Client: A single histidine stands out in this site on the chaperone modulatory protein CbpM from Rhodopseudomonas, amid greasy helices and charged loops. What do the predictions say about a minibinder against it?

The target sequence is MSGSDDVMQVWLDVGLDGSVTLPAACLAAAQLEPGGRVMVRVVDGVVQILSHMTLAMEIQRMIEKGIDPGPVLKDLPGVDGLIVERRLEFLREKPEFGAQHHAAE

The starting binder is SKKKLKELLNELEKEAKKVVGEEEYNKYFGKMIKYIKKQSDPEKIKLVLEALAIVFDGLYVRYRYKGADEKILKKLKELSEKTKEFIKEQ

The predicted pose of the binder on its target:
């Protein structure tokens, strides 16, 4: 029994547009569906990528253990809100990309 | 109202079990449904109902990826929308 044998680790390049391509093995291990939507959250400098179903299981486990899920649910941002905020921050740091994108006719 | 909430939860339980079966119902929904049934705080009820709507949307994506019949996909979307509509009326 070894924790390190259960850990998936891979080096990926972050694109200049901020993109990262997750290998199929990462999708399978994290129960992410191709073509699906993910929730992205940043905790202590670590990017976490979650499916809706993984979030559901997290809430189910809290309830099963008698932990009130209210505080966790109240603090969770909507998926669209988090994604939109990061997209706006990216555009502000590179205004020439934003201007060209808008003027694309 | 408590009566409309009970009716909603009974419908969600029944229809979700039909779509995903009892095992997946218990995995994704069962404890949240029971939590709402025992909860009296309206804000906590609303938050967990919002989580349920999110789970139905996630199941929609999963079943679409698996090539599920359009009838199943429509039902999952309906369950999400009914839950969201109930939340807005509160």
């Amino acid at each position: 029994m070894s924790g390190s044998d259960d850990v998936m680790q891979v080096w990926l390049d972050v694109g200049l547009d901020g993109s990262v391509t997750l290998p199929a093995a990462c999708l399978a291990a994290a129960q992410l569906e191709p073509g699906g939507r993910v929730m992205v959250r940043v905790v202590d400098g670590v990017v976490q990528i979650l499916s809706h179903m993984t979030l559901a299981m997290e809430i189910q486990r809290m309830i099963e253990k008698g932990i009130d899920p209210g505080p966790v649910l109240k603090d969770l941002p909507g998926v669209d809100g988090l994604i939109v905020e990061r997209r706006l921050e990216f555009l502000r740091e590179k205004p020439e990309f934003g201007a060209q994108h808008h003027a694309a006719e | 109202s408590k009566k409309k909430l009970k009716e909603l939860l009974n419908e969600l339980e029944k229809e979700a079990k039909k779509v995903v079966g009892e095992e997946e119902y218990n995995k994704y929904f069962g404890k949240m449904i029971k939590y709402i049934k025992k909860q009296s705080d309206p804000e906590k009820i609303k938050l967990v109902l919002e989580a349920l709507a999110i789970v139905f949307d996630g199941l929609y994506v999963r079943y679409r990826y698996k090539g599920a019949d359009e009838k199943i996909l429509k039902k999952l979307k309906e369950l999400s929308e009914k839950t969201k509509e109930f939340i807005k009326e509160q």

Consultant: The binder lays its second and third helices across the site, including that histidine, His52. All the structures and binding outcomes here come from a model, and none is a measurement. Each mutant is made from the best design so far, the incumbent, and compared with it.

Client: What does M32S do, in the binder's second helix?

Consultant: It ranks worse. Met32 lies against the target's Ile59, Gln60 and Ile63. Serine hydrogen-bonds to Gln60 but gives up that packing, and the binder's Lys31 leaves Ile63 too. A polar bond seems a poor exchange for covering those isoleucines, so Met32 stays.

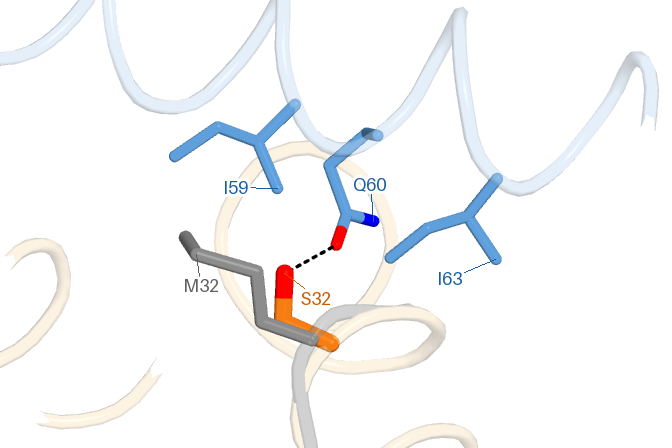
M32S near the target's Ile59, Gln60 and Ile63, with the old side chain gray, the new one orange and target residues blue. Throughout, dashed lines are the polar contacts of just the one model drawn; some don't hold up in repeat predictions, and the text doesn't count them.

Client: And Y35L, a turn further along?

Consultant: That mutant is predicted to bind far worse. Tyr35 rests on the target's Ile63 and Pro69 and hydrogen-bonds to Asp68. With leucine, no reliable bound arrangement emerges. It may lack the ring's reach and flat face, though there are no new contacts to check.

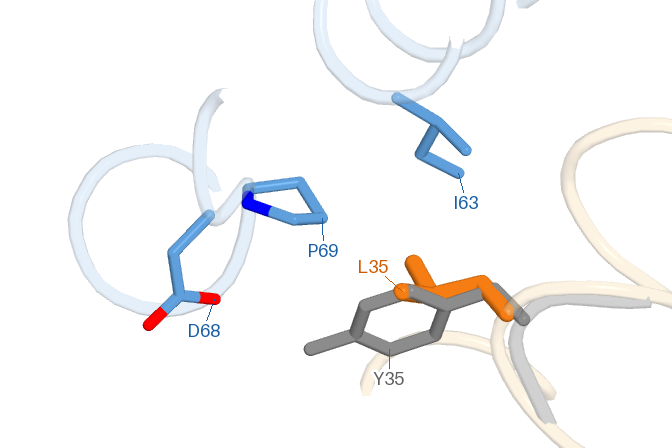
Y35L laid onto the earlier pose, beside the target's Ile63, Asp68 and Pro69.

Client: How about Y35R/L47V?

Consultant: It also ranks far worse, and its position on the target is uncertain. The ring at 35 goes again, while valine shortens a third-helix leucine that touches the target's Leu73 and Lys74. Either change could be responsible, and neither is kept.

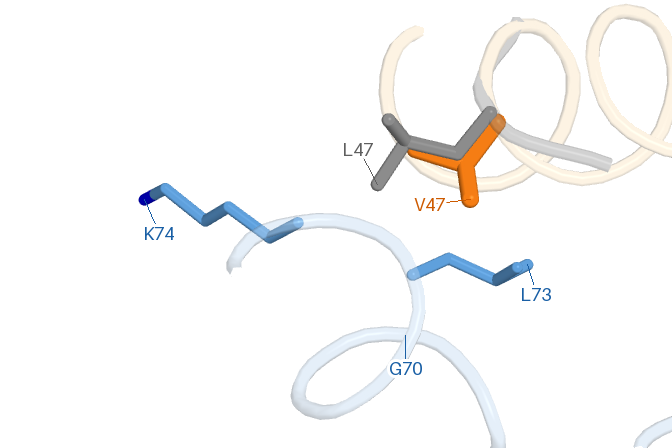
L47V laid onto the earlier pose, near the target's Gly70, Leu73 and Lys74.

Client: What happens with A51F, in the third helix?

Consultant: It is predicted to bind better and becomes the incumbent. Ala51 reaches only the target's Leu73, whereas phenylalanine also meets Leu55, Ala56, Ile59 and Leu76. The ring probably fills a hydrophobic hollow that a methyl group leaves mostly empty.

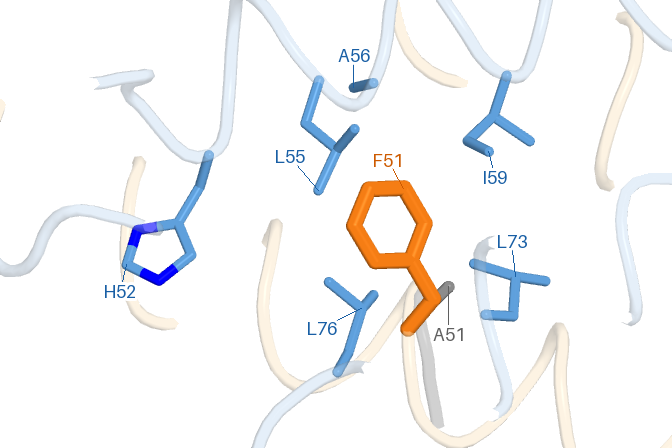
A51F among the target's His52, Leu55, Ala56, Ile59, Leu73 and Leu76.

Client: Does D57E matter, further along that helix?

Consultant: The ranking is about the same, so Asp57 stays. Neither acid holds a steady contact with the target, leaving the extra length little to do. The binder's Met32 picks up the target's Ala56, without evident benefit.

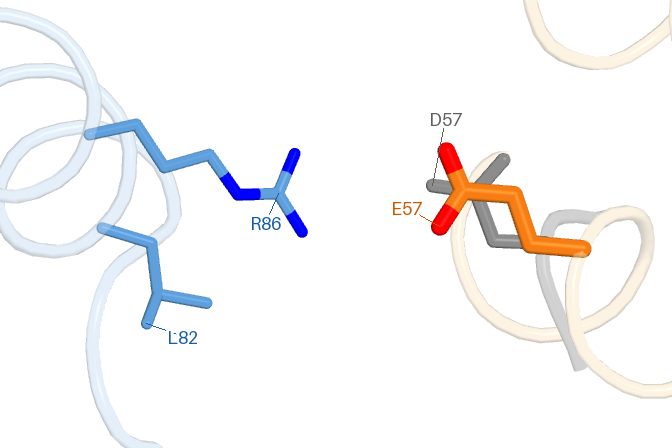
D57E with the target's Leu82 and Arg86.

Client: And R64K?

Consultant: It ranks level with the incumbent and is not adopted. The binder's Arg64 forms a salt bridge with the target's Glu93, while lysine finds no lasting partner. That bridge, outside the main site, apparently contributes little.

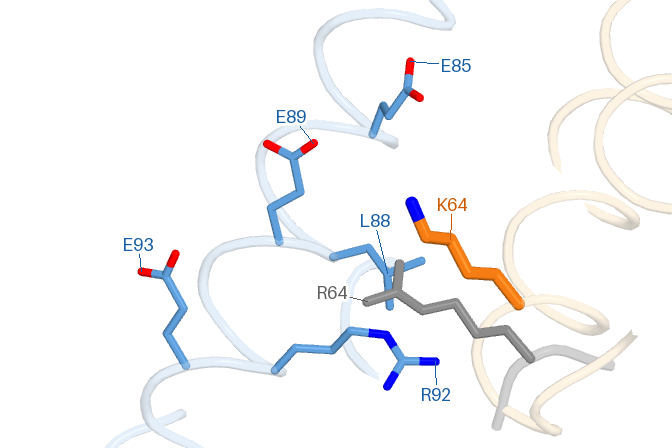
R64K with the target's Glu85, Leu88, Glu89, Arg92 and Glu93.

Client: What about K44I, early in the third helix?

Consultant: Predicted binding is essentially unchanged. In the incumbent, Lys44 only grazes the target's Asp68, and isoleucine makes no stable contact. The binder's Tyr35 regains its hydrogen bond to Asp68. The charge looks dispensable, but with nothing gained, Lys44 remains.

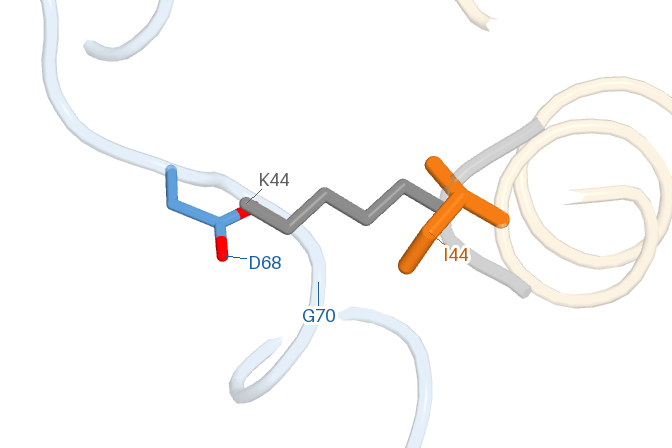
K44I near the target's Asp68 and Gly70.

Client: How does Y28F fare, in the second helix?

Consultant: It ranks about the same and is set aside. Both rings lie on the target's Met53 and Met57. Methionines pair well with aromatic faces, and the tyrosine hydroxyl appears to add little.

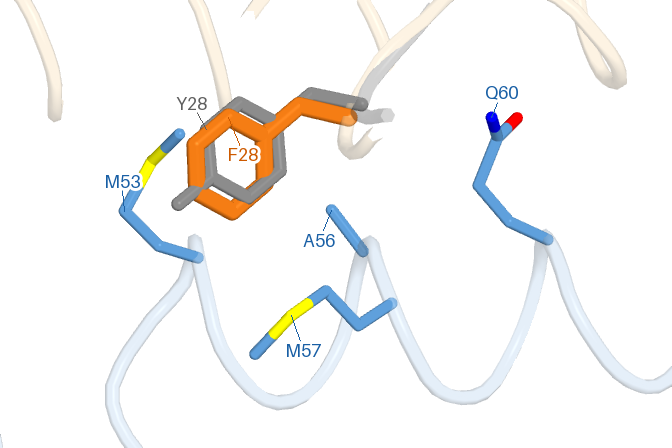
Y28F beside the target's Met53, Ala56, Met57 and Gln60.

Client: What comes of E50R/Y65N, both in the third helix?

Consultant: This mutant ranks better, and both changes carry forward. Arg50 touches the target's Val79 just as Glu50 does, despite the reversed charge. Tyr65 leans on the target's Glu33 and Pro34, whereas Asn65 hydrogen-bonds to Glu33 and the Pro34 backbone. The binder's Leu47 also loses contact with the target's Lys74. A small amide plausibly suits that polar loop, but the gain cannot be assigned to either change alone.

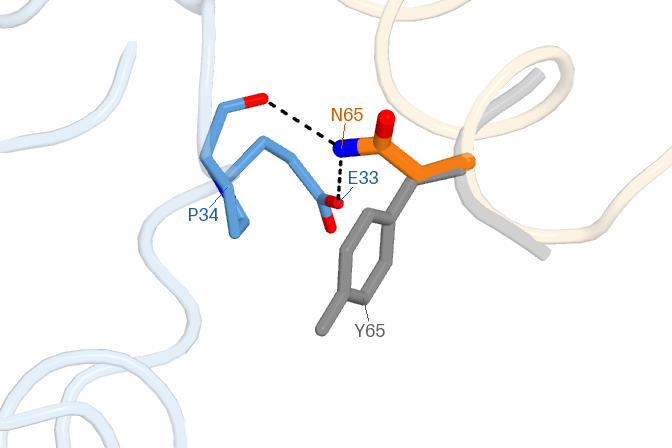
Y65N beside the target's Glu33 and Pro34.

Client: And I54H?

Consultant: It makes no real difference to the ranking, so Ile54 stays. The new histidine sits against the target's His52 much as isoleucine does. Elsewhere, the binder's Leu47 recovers the target's Lys74, and the binder's Val55 slips off the target's Met53. One packing contact seems simply to replace another.

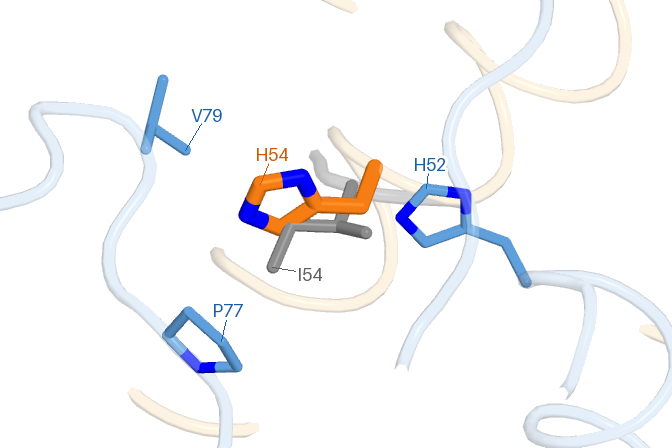
I54H near the target's His52, Pro77 and Val79.

Client: What does Y35W/F51I give?

Consultant: It is predicted to bind about as well as the incumbent, which stands. Tryptophan keeps tyrosine's contacts with the target's Ile63 and Pro69. Ile51 retains only Leu73 from the hollow that phenylalanine fills. The binder's Lys27 gains a backbone hydrogen bond to the target's Gln60 and its Lys44 bridges to Asp68, while its Lys84 leaves Val79. Those gains or the larger ring might offset the lost packing, but the paired changes leave that open.

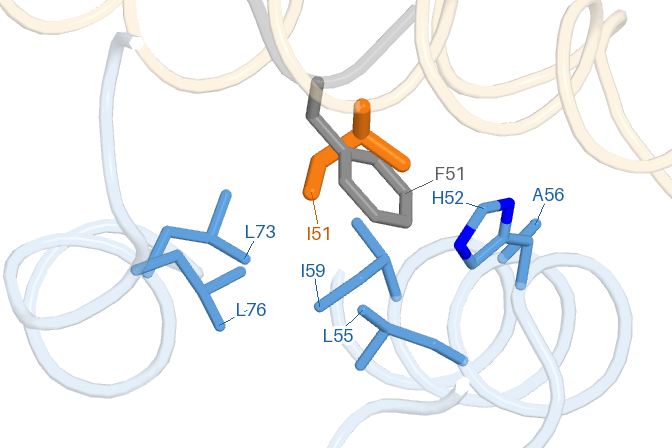
F51I among the target's His52, Leu55, Ala56, Ile59, Leu73 and Leu76.

Client: How does I54S do?

Consultant: It ranks better and takes over as incumbent. Where isoleucine merely presses against the target's His52, serine hydrogen-bonds to it through both side chain and backbone. The binder's Lys27 gains the backbone bond to Gln60 and its Leu47 regains Lys74, though its Val55 loses Met53. Since histidine here brings no gain, polarity alone seems insufficient. A small side chain may let the helix settle where these bonds can form.

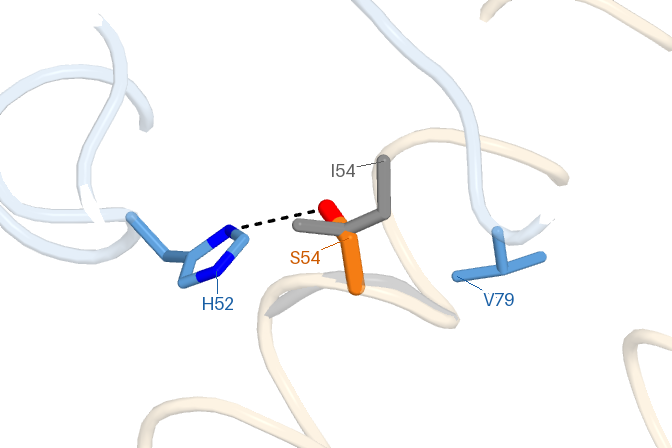
I54S near the target's His52 and Val79.

Client: What about M32Y?

Consultant: Predicted binding is far worse, so Met32 is retained. Tyrosine still touches the target's Ala56, Ile59, Gln60 and Ile63, and it trades the backbone bond to Gln60 for a hydrogen bond to the Ala56 backbone. However, the binder's Tyr28 and Val55 both lose Ala56, and Ser54 loses its side-chain bond to His52. The rigid ring probably props the surfaces apart where flexible methionine fits between them.

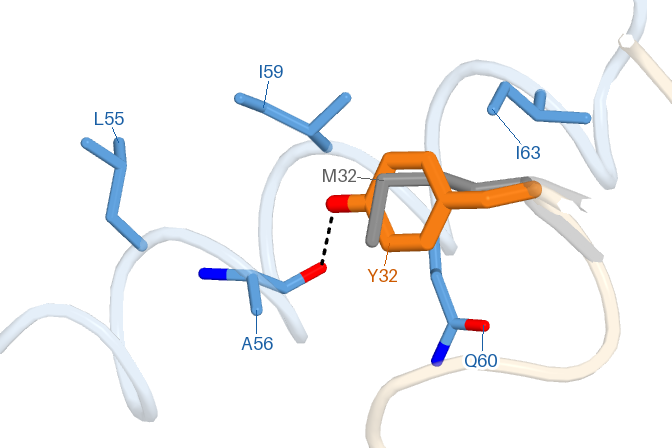
M32Y among the target's Leu55, Ala56, Ile59, Gln60 and Ile63.

Client: And L47Y?

Consultant: It ranks on a par with the incumbent, which keeps Leu47. Tyrosine lies along the same target residues, Leu73 and Lys74. There seems to be room for a ring, but no further surface for it to engage.

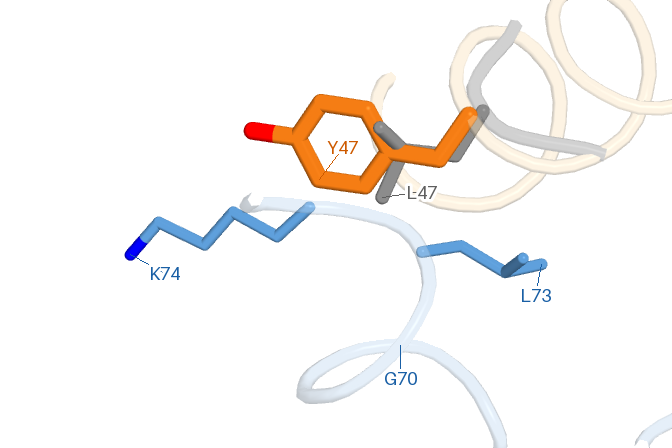
L47Y beside the target's Gly70, Leu73 and Lys74.

Client: What does R50N/S54E do?

Consultant: The ranking hardly moves, and neither change is kept. Arg50 only brushes the target's Leu73 and Val79, and asparagine is just as loosely placed near Pro77, Gly78 and Val79. Glu54 preserves the hydrogen bonds to His52 and adds a salt bridge to the target's Arg37, while the binder's Val55 loses Ala56. A longer residue can evidently make those bonds too, but the added bridge brings no net gain in this pairing.

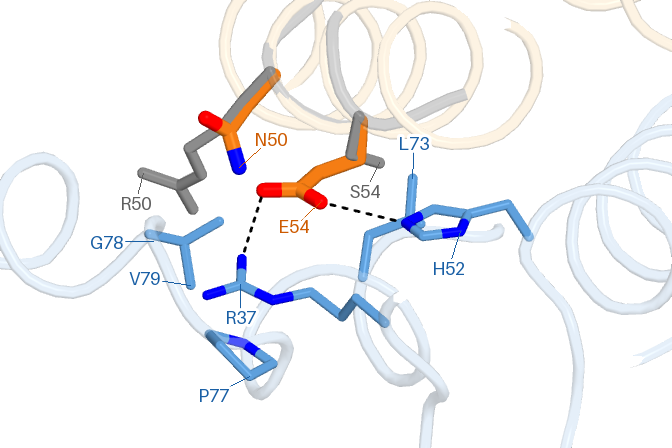
R50N/S54E with the target's Arg37, His52, Leu73, Pro77, Gly78 and Val79.

Client: And N26H/N65R?

Consultant: This mutant is predicted to bind far worse and is dropped. His26, in the binder's second helix, keeps asparagine's backbone bond to the target's Gln60. Arg65 replaces the hydrogen bonds to the target's loop with a salt bridge to Glu33 and packing on Pro34. The binder's Val55 regains Met53, but its Lys27 loses the bond to Gln60 and Ser54 loses its side-chain bond to His52. That suggests a shift across the interface, which either change could cause.

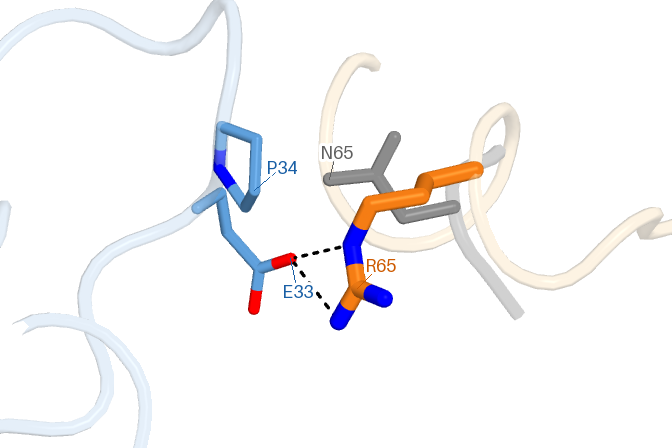
N65R beside the target's Glu33 and Pro34.

Client: Which design comes out on top?

Consultant: The one carrying E50R/A51F/I54S/Y65N. It ranks far better than the start, and its interface is predicted with confidence.

Its sequence is SKKKLKELLNELEKEAKKVVGEEEYNKYFGKMIKYIKKQSDPEKIKLVLRFLASVFDGLYVRYRNKGADEKILKKLKELSEKTKEFIKEQ

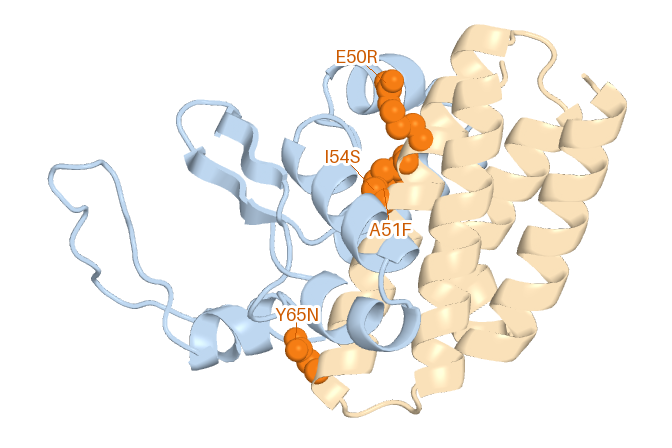
The final complex, with the target pale blue, the binder pale orange and side chains that differ from the start as orange spheres.

Client: So what does this target want from a binder?

Consultant: The predictions favor a hydrophobic center with well-placed hydrogen bonds around it. On the binder's second helix, that means an aromatic ring at 28 over the target's Met53 and Met57, methionine at 32 against Ile59 and Ile63, and an aromatic ring at 35 over Ile63 and Pro69. That helix's backbone also hydrogen-bonds to the target's Gln60.

On the third helix, they favor phenylalanine at 51 in the hollow by the target's Leu55, Ile59, Leu73 and Leu76, although isoleucine is tolerated alongside Trp35. Position 47 takes leucine or tyrosine, and serine at 54 suits the target's His52. The binder's Arg62 and Asn65 engage the target's Glu33 loop, though Asn65 improves the ranking only in a mutant that also has Arg50.

They disfavor serine or tyrosine at 32, leucine at 35, and the pairs Y35R/L47V and N26H/N65R. Salt bridges at the rim earn little, and a new contact is best judged together with what it displaces elsewhere.